User: The target is a bacterial MmcQ-like protein. Where does my minibinder sit on it?

Target sequence: MITLDKVRKLALALPEAKEEPHFEKISFRVSKKIFATVDQENKKIVLKFDQNDQDFFSAASKGSVYPIENKWGQQGWTCVEMKSTDLALFKDMLVVSYCGVAPKRLVEVVRQNSQYLKKNKFNL

Starting binder: DEELRRRLLRVKAEIKRIIEERLGRPVDLRVFYRQSIEILQVRARLDGKLVARIVFKREGGEWVVINHEIDPRLAGNFQRFIDVVKRNL

Predicted starting complex, target first:
């Protein structure tokens, strides 16, 4: 089970990430752009991916990761069920979402850390 | 990582061959692998339409299928796809 405290720890470890309120939810941002939100009441996280990554993670999850309904899902906004999503999968997804919105300089900082997963992707 | 890339290319080629033999037509086969979470996805398209998607996860030293969507014409080949992955990775 993924908790809000776990999301905070992982998200705020990313360079220049900041936590801010977002309506009745919590957002995590880099350079003012949201890369994650947490709806604690409904136990859902929202991340943003390009369509290829959204498709990959959705297919890898057995239903716990899926596009948000309507145009936001089509734009890459993706729901992650906190109760049932594997933590290792979530850690990878969070970094991908962050890197999709962060400035290039900060993405490079993430890539230099051997714990980040960007260099482990093969598309053949 | 060169060895892993070579093994993934073998998986791609072998699965592509099996599907093309069965369908009698060329397919676009893509392989996606994320090493940190050990998830492999194989995706085949015929004329832009998905005919196979198989998602594998390595658990306890063995490859397990965790999701699939396969055109009925390929259903008889499902175990062969699994065997290709296990044999090469």
């Amino acid at each position: 089970m993924i908790t809000l405290d776990k999301v905070r720890k992982l998200a705020l470890a990313l360079p220049e990430a900041k936590e801010e309120p977002h309506f009745e939810k919590i957002s995590f941002r880099v350079s003012k752009k949201i890369f994650a939100t947490v709806d604690q009441e409904n136990k859902k996280i929202v991340l943003k991916f390009d369509q290829n990554d959204q498709d990959f993670f959705s297919a890898a999850s057995k239903g716990s990761v899926y596009p948000i309904e309507n145009k936001w899902g089509q734009q890459g906004w993706t729901c992650v069920e906190m109760k049932s999503t594997d933590l290792a999968l979530f850690k990878d997804m969070l970094v991908v979402s962050y890197c999709g919105v962060a400035p290039k300089r900060l993405v490079e900082v993430v890539r230099q850390n051997s714990q980040y997963l960007k260099k482990n992707k093969f598309n053949l | 990582d060169e060895e892993l890339r070579r093994r993934l290319l073998r998986v791609k080629a072998e699965i592509k061959r099996i599907i093309e033999e069965r369908l009698g037509r060329p397919v676009d086969l893509r392989v996606f692998y994320r090493q940190s979470i050990e998830i492999l996805q194989v995706r085949a398209r015929l004329d832009g339409k998905l005919v196979a998607r198989i998602v594998f996860k390595r658990e306890g030293g063995e490859w397990v299928v965790i999701n699939h969507e396969i055109d009925p014409r390929l259903a008889g080949n499902f175990q062969r796809f699994i065997d290709v992955v296990k044999r090469n990775l």

Model: The site has two parts. One is a helical face, where target Phe56, Ala59, Ala60 and Leu89 lie among the acidic Asp53, Asp55 and Asp92. The other is the target's tail, Asn120 to Leu124, which pairs backbone to backbone with the binder's first strand. The structures and every effect on binding described here come from computational prediction, not measurement.

User: With the starting binder as the baseline, what does the mutation I37F do?

Model: It is predicted to impair binding greatly. In a binder loop, Ile37 rests against target Ala88, Leu89 and Asp92. Phenylalanine keeps Asp92 but trades the others for target Val96 and Tyr116, and binder Ser36 loses its hydrogen bond to target Asn120. The ring may be too bulky for the original niche.

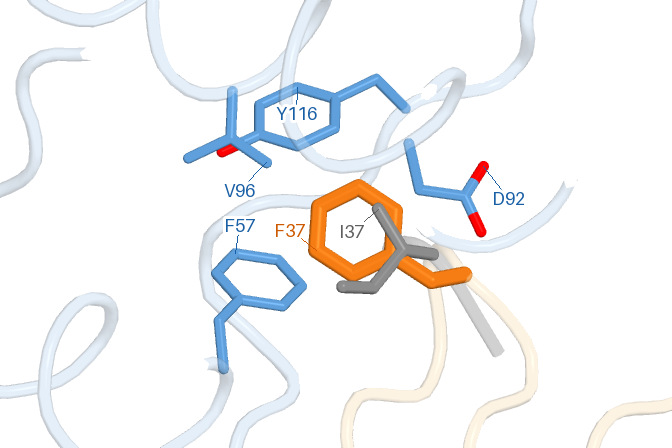
I37F near target Asp92, Val96 and Tyr116, with the old binder laid onto the new pose, the old side chain gray, the new one orange and target residues blue. Here and below, any dashes link polar atoms that lie close in one sampled model; the text counts only contacts that most of the models share.

User: What about I39M?

Model: Affinity is expected to fall sharply. On the binder's second strand, either side chain touches target Phe56 and Ala60, so the contacts don't explain the drop. Isoleucine's compact shape may simply fit better.

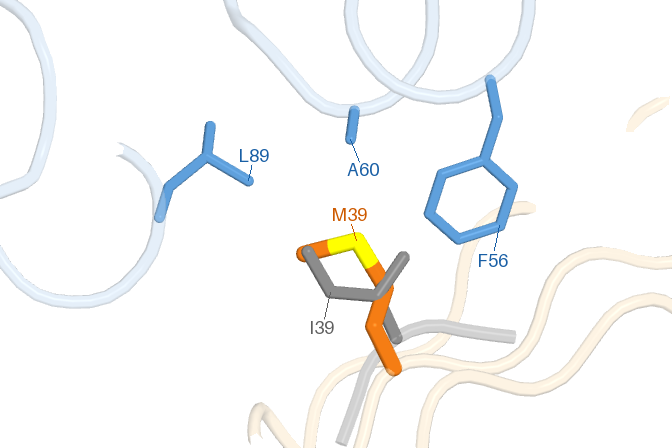
I39M beside target Phe56, Ala60 and Leu89.

User: And R34D, on the first strand?

Model: This step is predicted to impair binding. Binder Arg34 lies against target Phe56 and Phe57 and forms a salt bridge with Asp92. Aspartate touches target Phe56 and Lys121, but replaces that bridge with a like charge near Asp92, apparently without enough compensation in this setting.

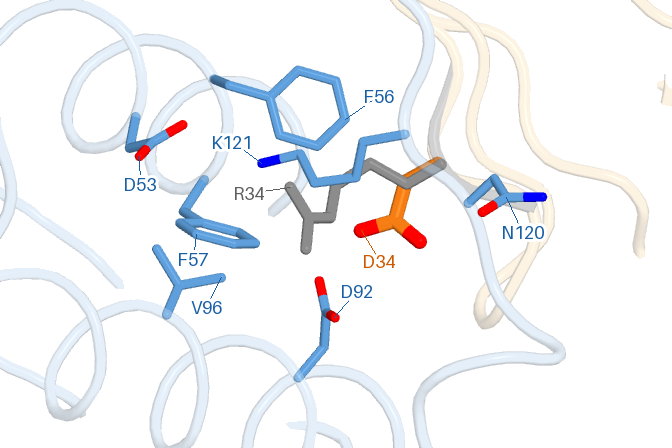
R34D among target Phe56, Phe57, Asp92 and Lys121.

User: How do I37Y and R53Y fare together?

Model: They are expected to reduce affinity. Binder Tyr37 leaves target Ala88, reaches Phe56, Ala60 and Tyr116, and hydrogen-bonds to Asp92, which loses its salt bridge to binder Arg34. On the third strand, binder Tyr53 touches target Asp55 but cannot pair charges as arginine does. Either mutation could be responsible.

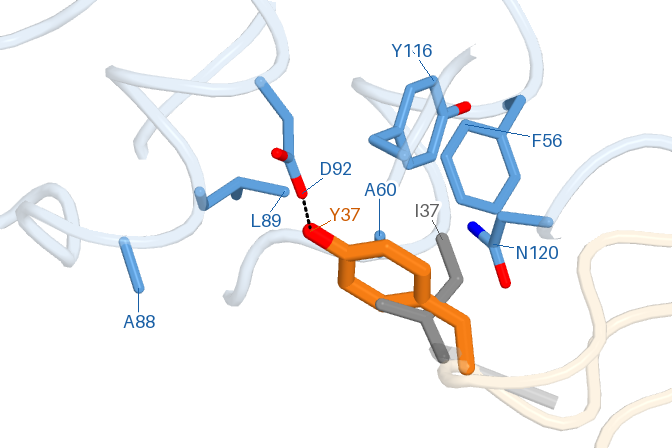
I37Y near target Phe56, Leu89, Asp92 and Tyr116, with the old binder laid onto the new pose.

User: What happens with S36A and N67D?

Model: The pair is predicted to impair binding severely. In the baseline, binder Ser36 hydrogen-bonds to target Asn120, and binder Asn67 to the backbone of target Ala59. Neither new side chain can donate a hydrogen bond, which may matter, but the mutant cannot be placed reliably enough to read its contacts.

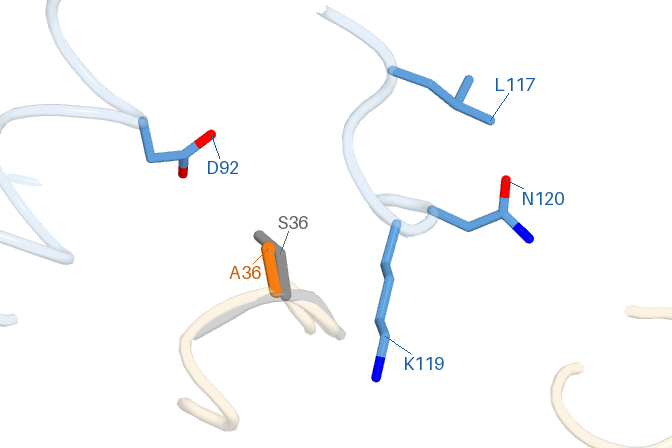
S36A with target Asp92, Lys119 and Asn120.

User: And F32M?

Model: It is predicted to improve binding, and becomes the baseline. On the binder's first strand, methionine keeps the ring's contacts with target Phe56 and Asn123. Binder Arg34 gains a salt bridge to target Asp53 and contact with Lys121, though a few contacts elsewhere go. A flexible chain may let its neighbours settle more comfortably.

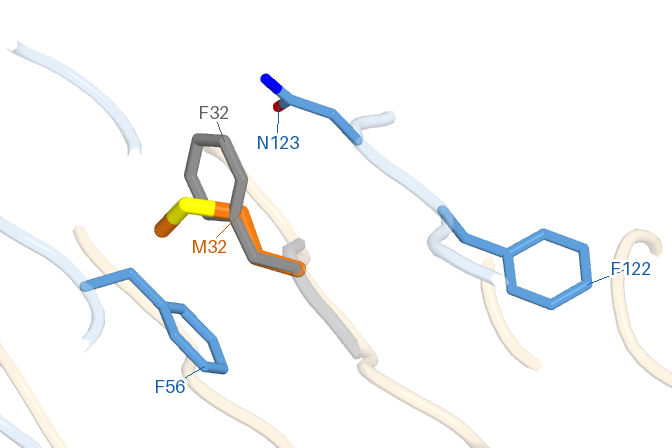
F32M beside target Phe56, Phe122 and Asn123.

User: What does Y33E do next door?

Model: Expected affinity is about the same, so the baseline stays. Binder Glu33 loses tyrosine's packing against target Phe122 but keeps the backbone hydrogen bond to it, suggesting that strand pairing matters more here than the ring.

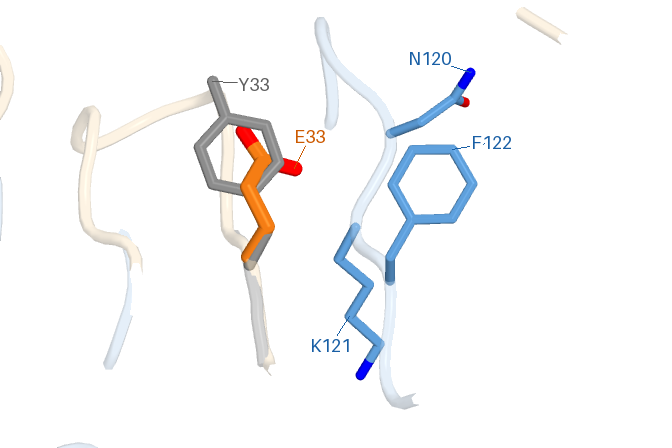
Y33E alongside target Asn120, Lys121 and Phe122.

User: How about L9M with K12H, in the first helix?

Model: Predicted binding hardly changes, and neither is kept. Both binder positions still touch target Leu124, although histidine lacks lysine's hydrogen bond to its backbone. That bond seems dispensable while the leucine stays covered.

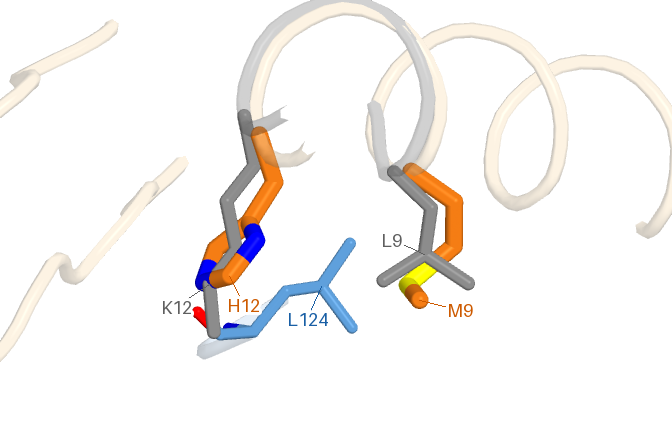
L9M and K12H around target Leu124.

User: And L29I with R34E?

Model: This step is expected to reduce affinity greatly. Binder position 29 only grazes target Leu124 either way. Binder Glu34 gives up arginine's salt bridges to target Asp53 and Asp92 and brings negative charge near the latter. That is the likelier cause, though the mutations aren't separated.

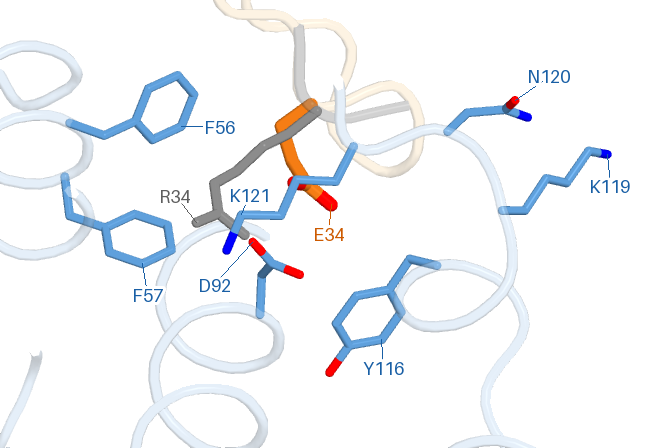
R34E among target Phe56, Asp92 and Lys121.

User: What does I39M do now that the binder has Met32?

Model: Again it is predicted to impair binding. Binder Met39 keeps target Ala60 but loses Phe56, which fits the idea that isoleucine's branched shape suits this hydrophobic patch.

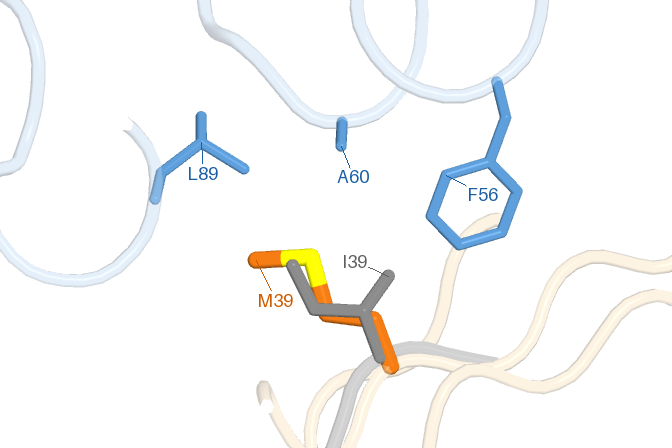
I39M with target Phe56, Ala60 and Leu89.

User: And Q41M, further along that strand?

Model: It is expected to enhance affinity, and joins F32M in the baseline. Both side chains touch target Phe56, but nonpolar methionine is plausibly a better partner for the ring than an amide. Target Asn52 also gains packing from binder Arg30 and Met32 and a hydrogen bond from binder Arg43.

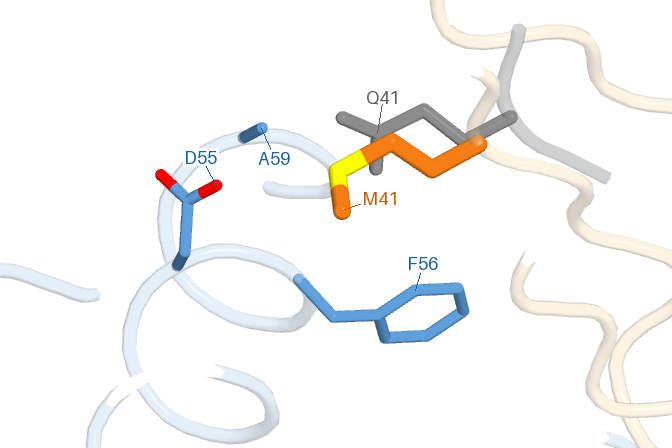
Q41M near target Asp55, Phe56 and Ala59.

User: What about R30W plus Y33I?

Model: Binding is predicted to stay level, and the baseline holds. Binder Trp30 lies against target Asn52 and Asn123, without arginine's hydrogen bond to the latter. Binder Ile33 preserves both packing and backbone pairing with target Phe122. These strand positions appear tolerant.

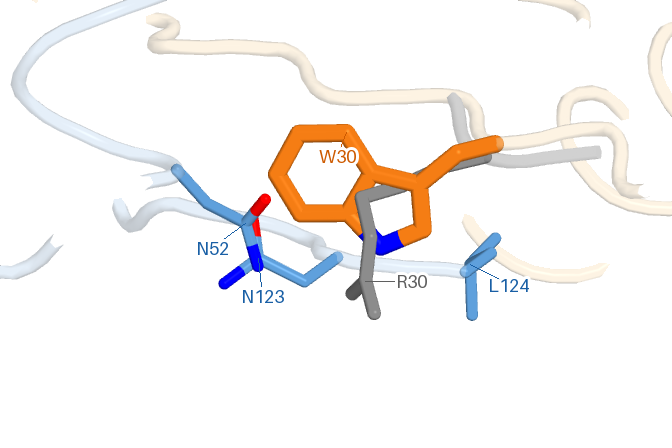
R30W beside target Asn52, Asn123 and Leu124.

User: And R43Q with I66F?

Model: Together they are predicted to impair binding. Binder Gln43 loses arginine's salt bridge to target Asp55 and hydrogen bond to Asn52. On the fourth strand, binder Phe66 extends beyond target Ala60 to Ser61 and Lys62. Although binder Arg45 picks up target Asp55, the lost polar contacts or the added bulk may still cost more.

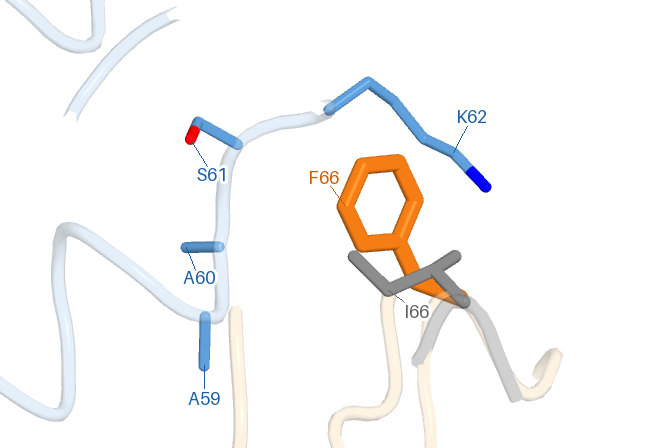
I66F against target Ala60, Ser61 and Lys62.

User: What does S36N do?

Model: It leaves expected affinity essentially unchanged and isn't adopted at this step. In this baseline binder Ser36 hydrogen-bonds to target Asp92, and asparagine, also small and polar, does likewise.

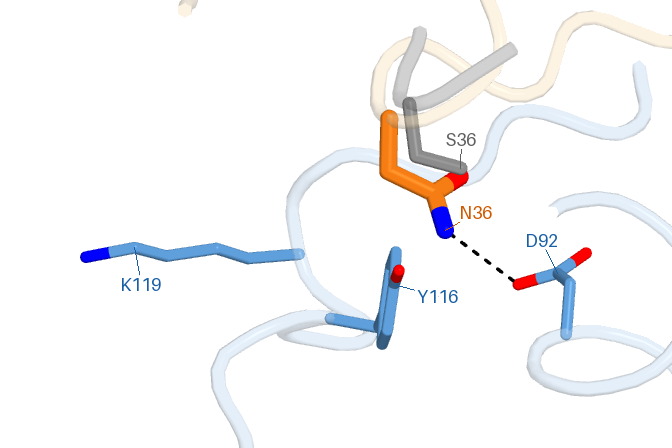
S36N near target Asp92, Tyr116 and Lys119.

User: And D1I together with S36N?

Model: No real change in binding is predicted, so the baseline stands. At the binder's tip, Ile1 replaces a hydrogen bond to target Asn120 with packing. Binder Asn36 keeps the bond to target Asp92 and also touches Lys119.

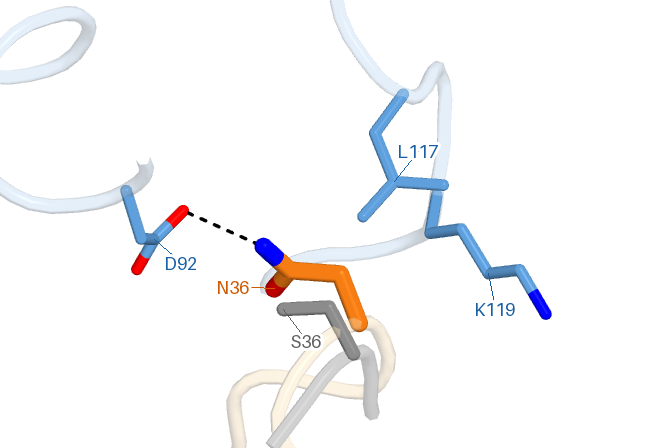
S36N with target Asp92, Leu117 and Lys119.

User: How about D1M?

Model: Affinity is expected to hold steady, and the mutation isn't kept. Binder Met1 loses the hydrogen bond to target Asn120 and merely brushes Phe122, so this terminal position probably contributes little.

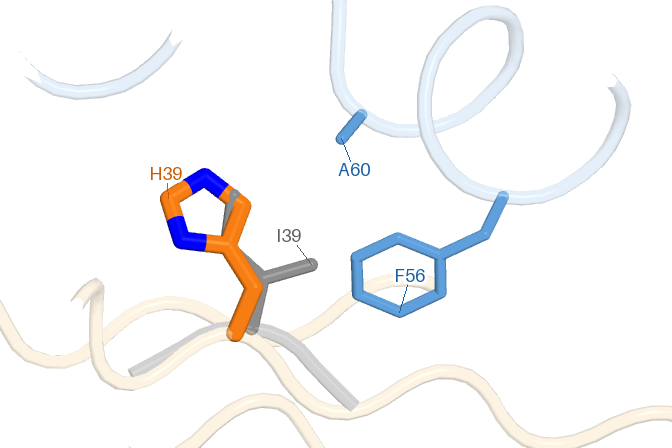
I39H beside target Phe56 and Ala60.

User: Before settling D1M, what about the step that precedes it, I39H with R43K?

Model: That pair is expected to reduce affinity greatly. Binder His39 still touches target Phe56 and Ala60, but puts a polar ring on a hydrophobic patch. Binder Lys43 keeps the salt bridge to target Asp55 and loses the hydrogen bond to Asn52, while binder Arg30 lets go of target Asn52 and Asn123. Both mutations may contribute. D1M is therefore compared with the same baseline, and its predicted effect remains neutral.

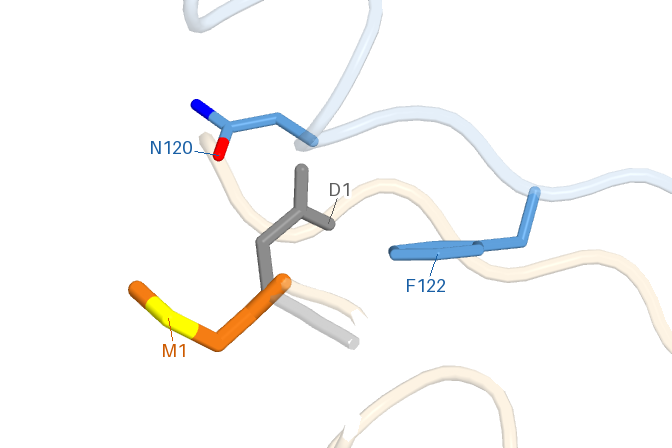
D1M near target Asn120 and Phe122.

User: What about L29F with M32Q?

Model: They are predicted to impair binding. Binder position 29 still only skims target Leu124. Binder Gln32 keeps target Phe56 but loses methionine's contacts with Asn52 and Asn123, as does binder Arg30. A polar amide may suit this spot poorly, though its effect isn't isolated.

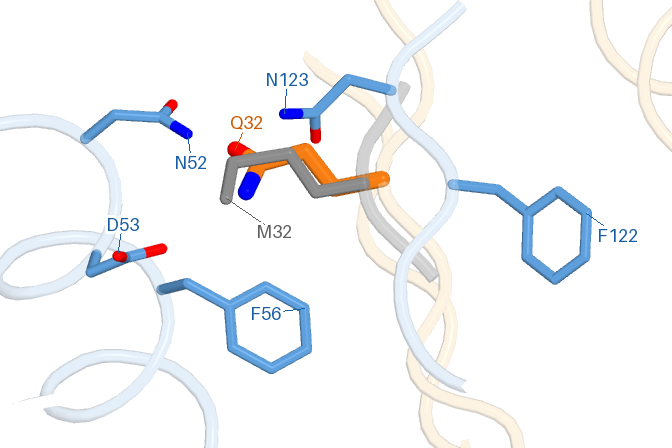
M32Q among target Asn52, Phe56 and Asn123.

User: And R34D combined with S36N?

Model: This step is expected to enhance affinity, and both mutations enter the baseline. Binder Asp34 loses target Phe57 and the bridge to Asp92, now a like charge, but forms a salt bridge with target Lys121, whose charge matches the old arginine's. Binder position 36 switches from target Asp92 to hydrogen bonds with the backbone of Lys118 and Lys119. Alone, R34D is unfavorable on the starting binder and S36N is neutral, so the two may cooperate in gripping the tail, perhaps helped by the methionines.

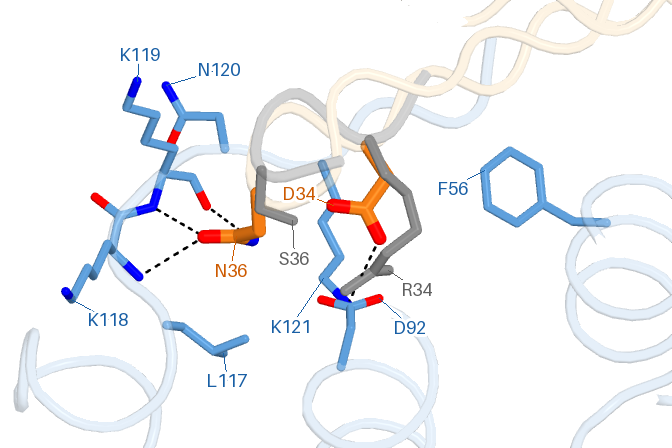
R34D and S36N with target Asp92, Lys118, Lys119 and Lys121.

User: Which design is best overall?

Model: The one carrying F32M, R34D, S36N and Q41M, which is predicted to bind far better than the start.

Final binder: DEELRRRLLRVKAEIKRIIEERLGRPVDLRVMYDQNIEILMVRARLDGKLVARIVFKREGGEWVVINHEIDPRLAGNFQRFIDVVKRNL

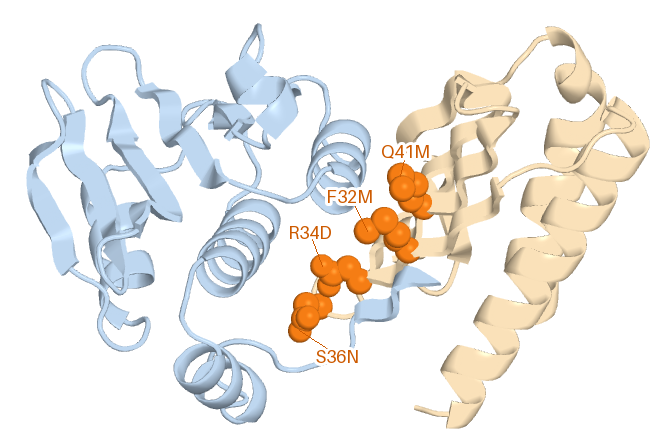
The whole final complex, with the target pale blue, the binder pale orange and side chains that differ from the start as orange spheres.

User: So what does this target want from a binder?

Model: The predictions favor nonpolar cover for target Phe56, with flexible methionines at binder positions 32 and 41 and isoleucine at 39, plus binder Ile37 against target Leu89. Binder Arg43 and Arg53 supply positive charge for target Asp55.

Along the target's tail, they favor backbone pairing through binder positions 31, 33 and 35, with the first helix covering target Phe122 and Leu124. Binder Asp34 with Asn36 engages target Lys121 and the preceding backbone. Binder positions 1, 9, 12, 30 and 33 tolerate the side chains tried.

The predictions disfavor aromatic rings at binder position 37, methionine or histidine at 39, and an acid at 34 without Asn36. Less certainly, since the mutations come in pairs, they also argue against glutamine at 32, replacing Arg43 or Arg53, and removing the hydrogen-bond donors at 36 and 67 together.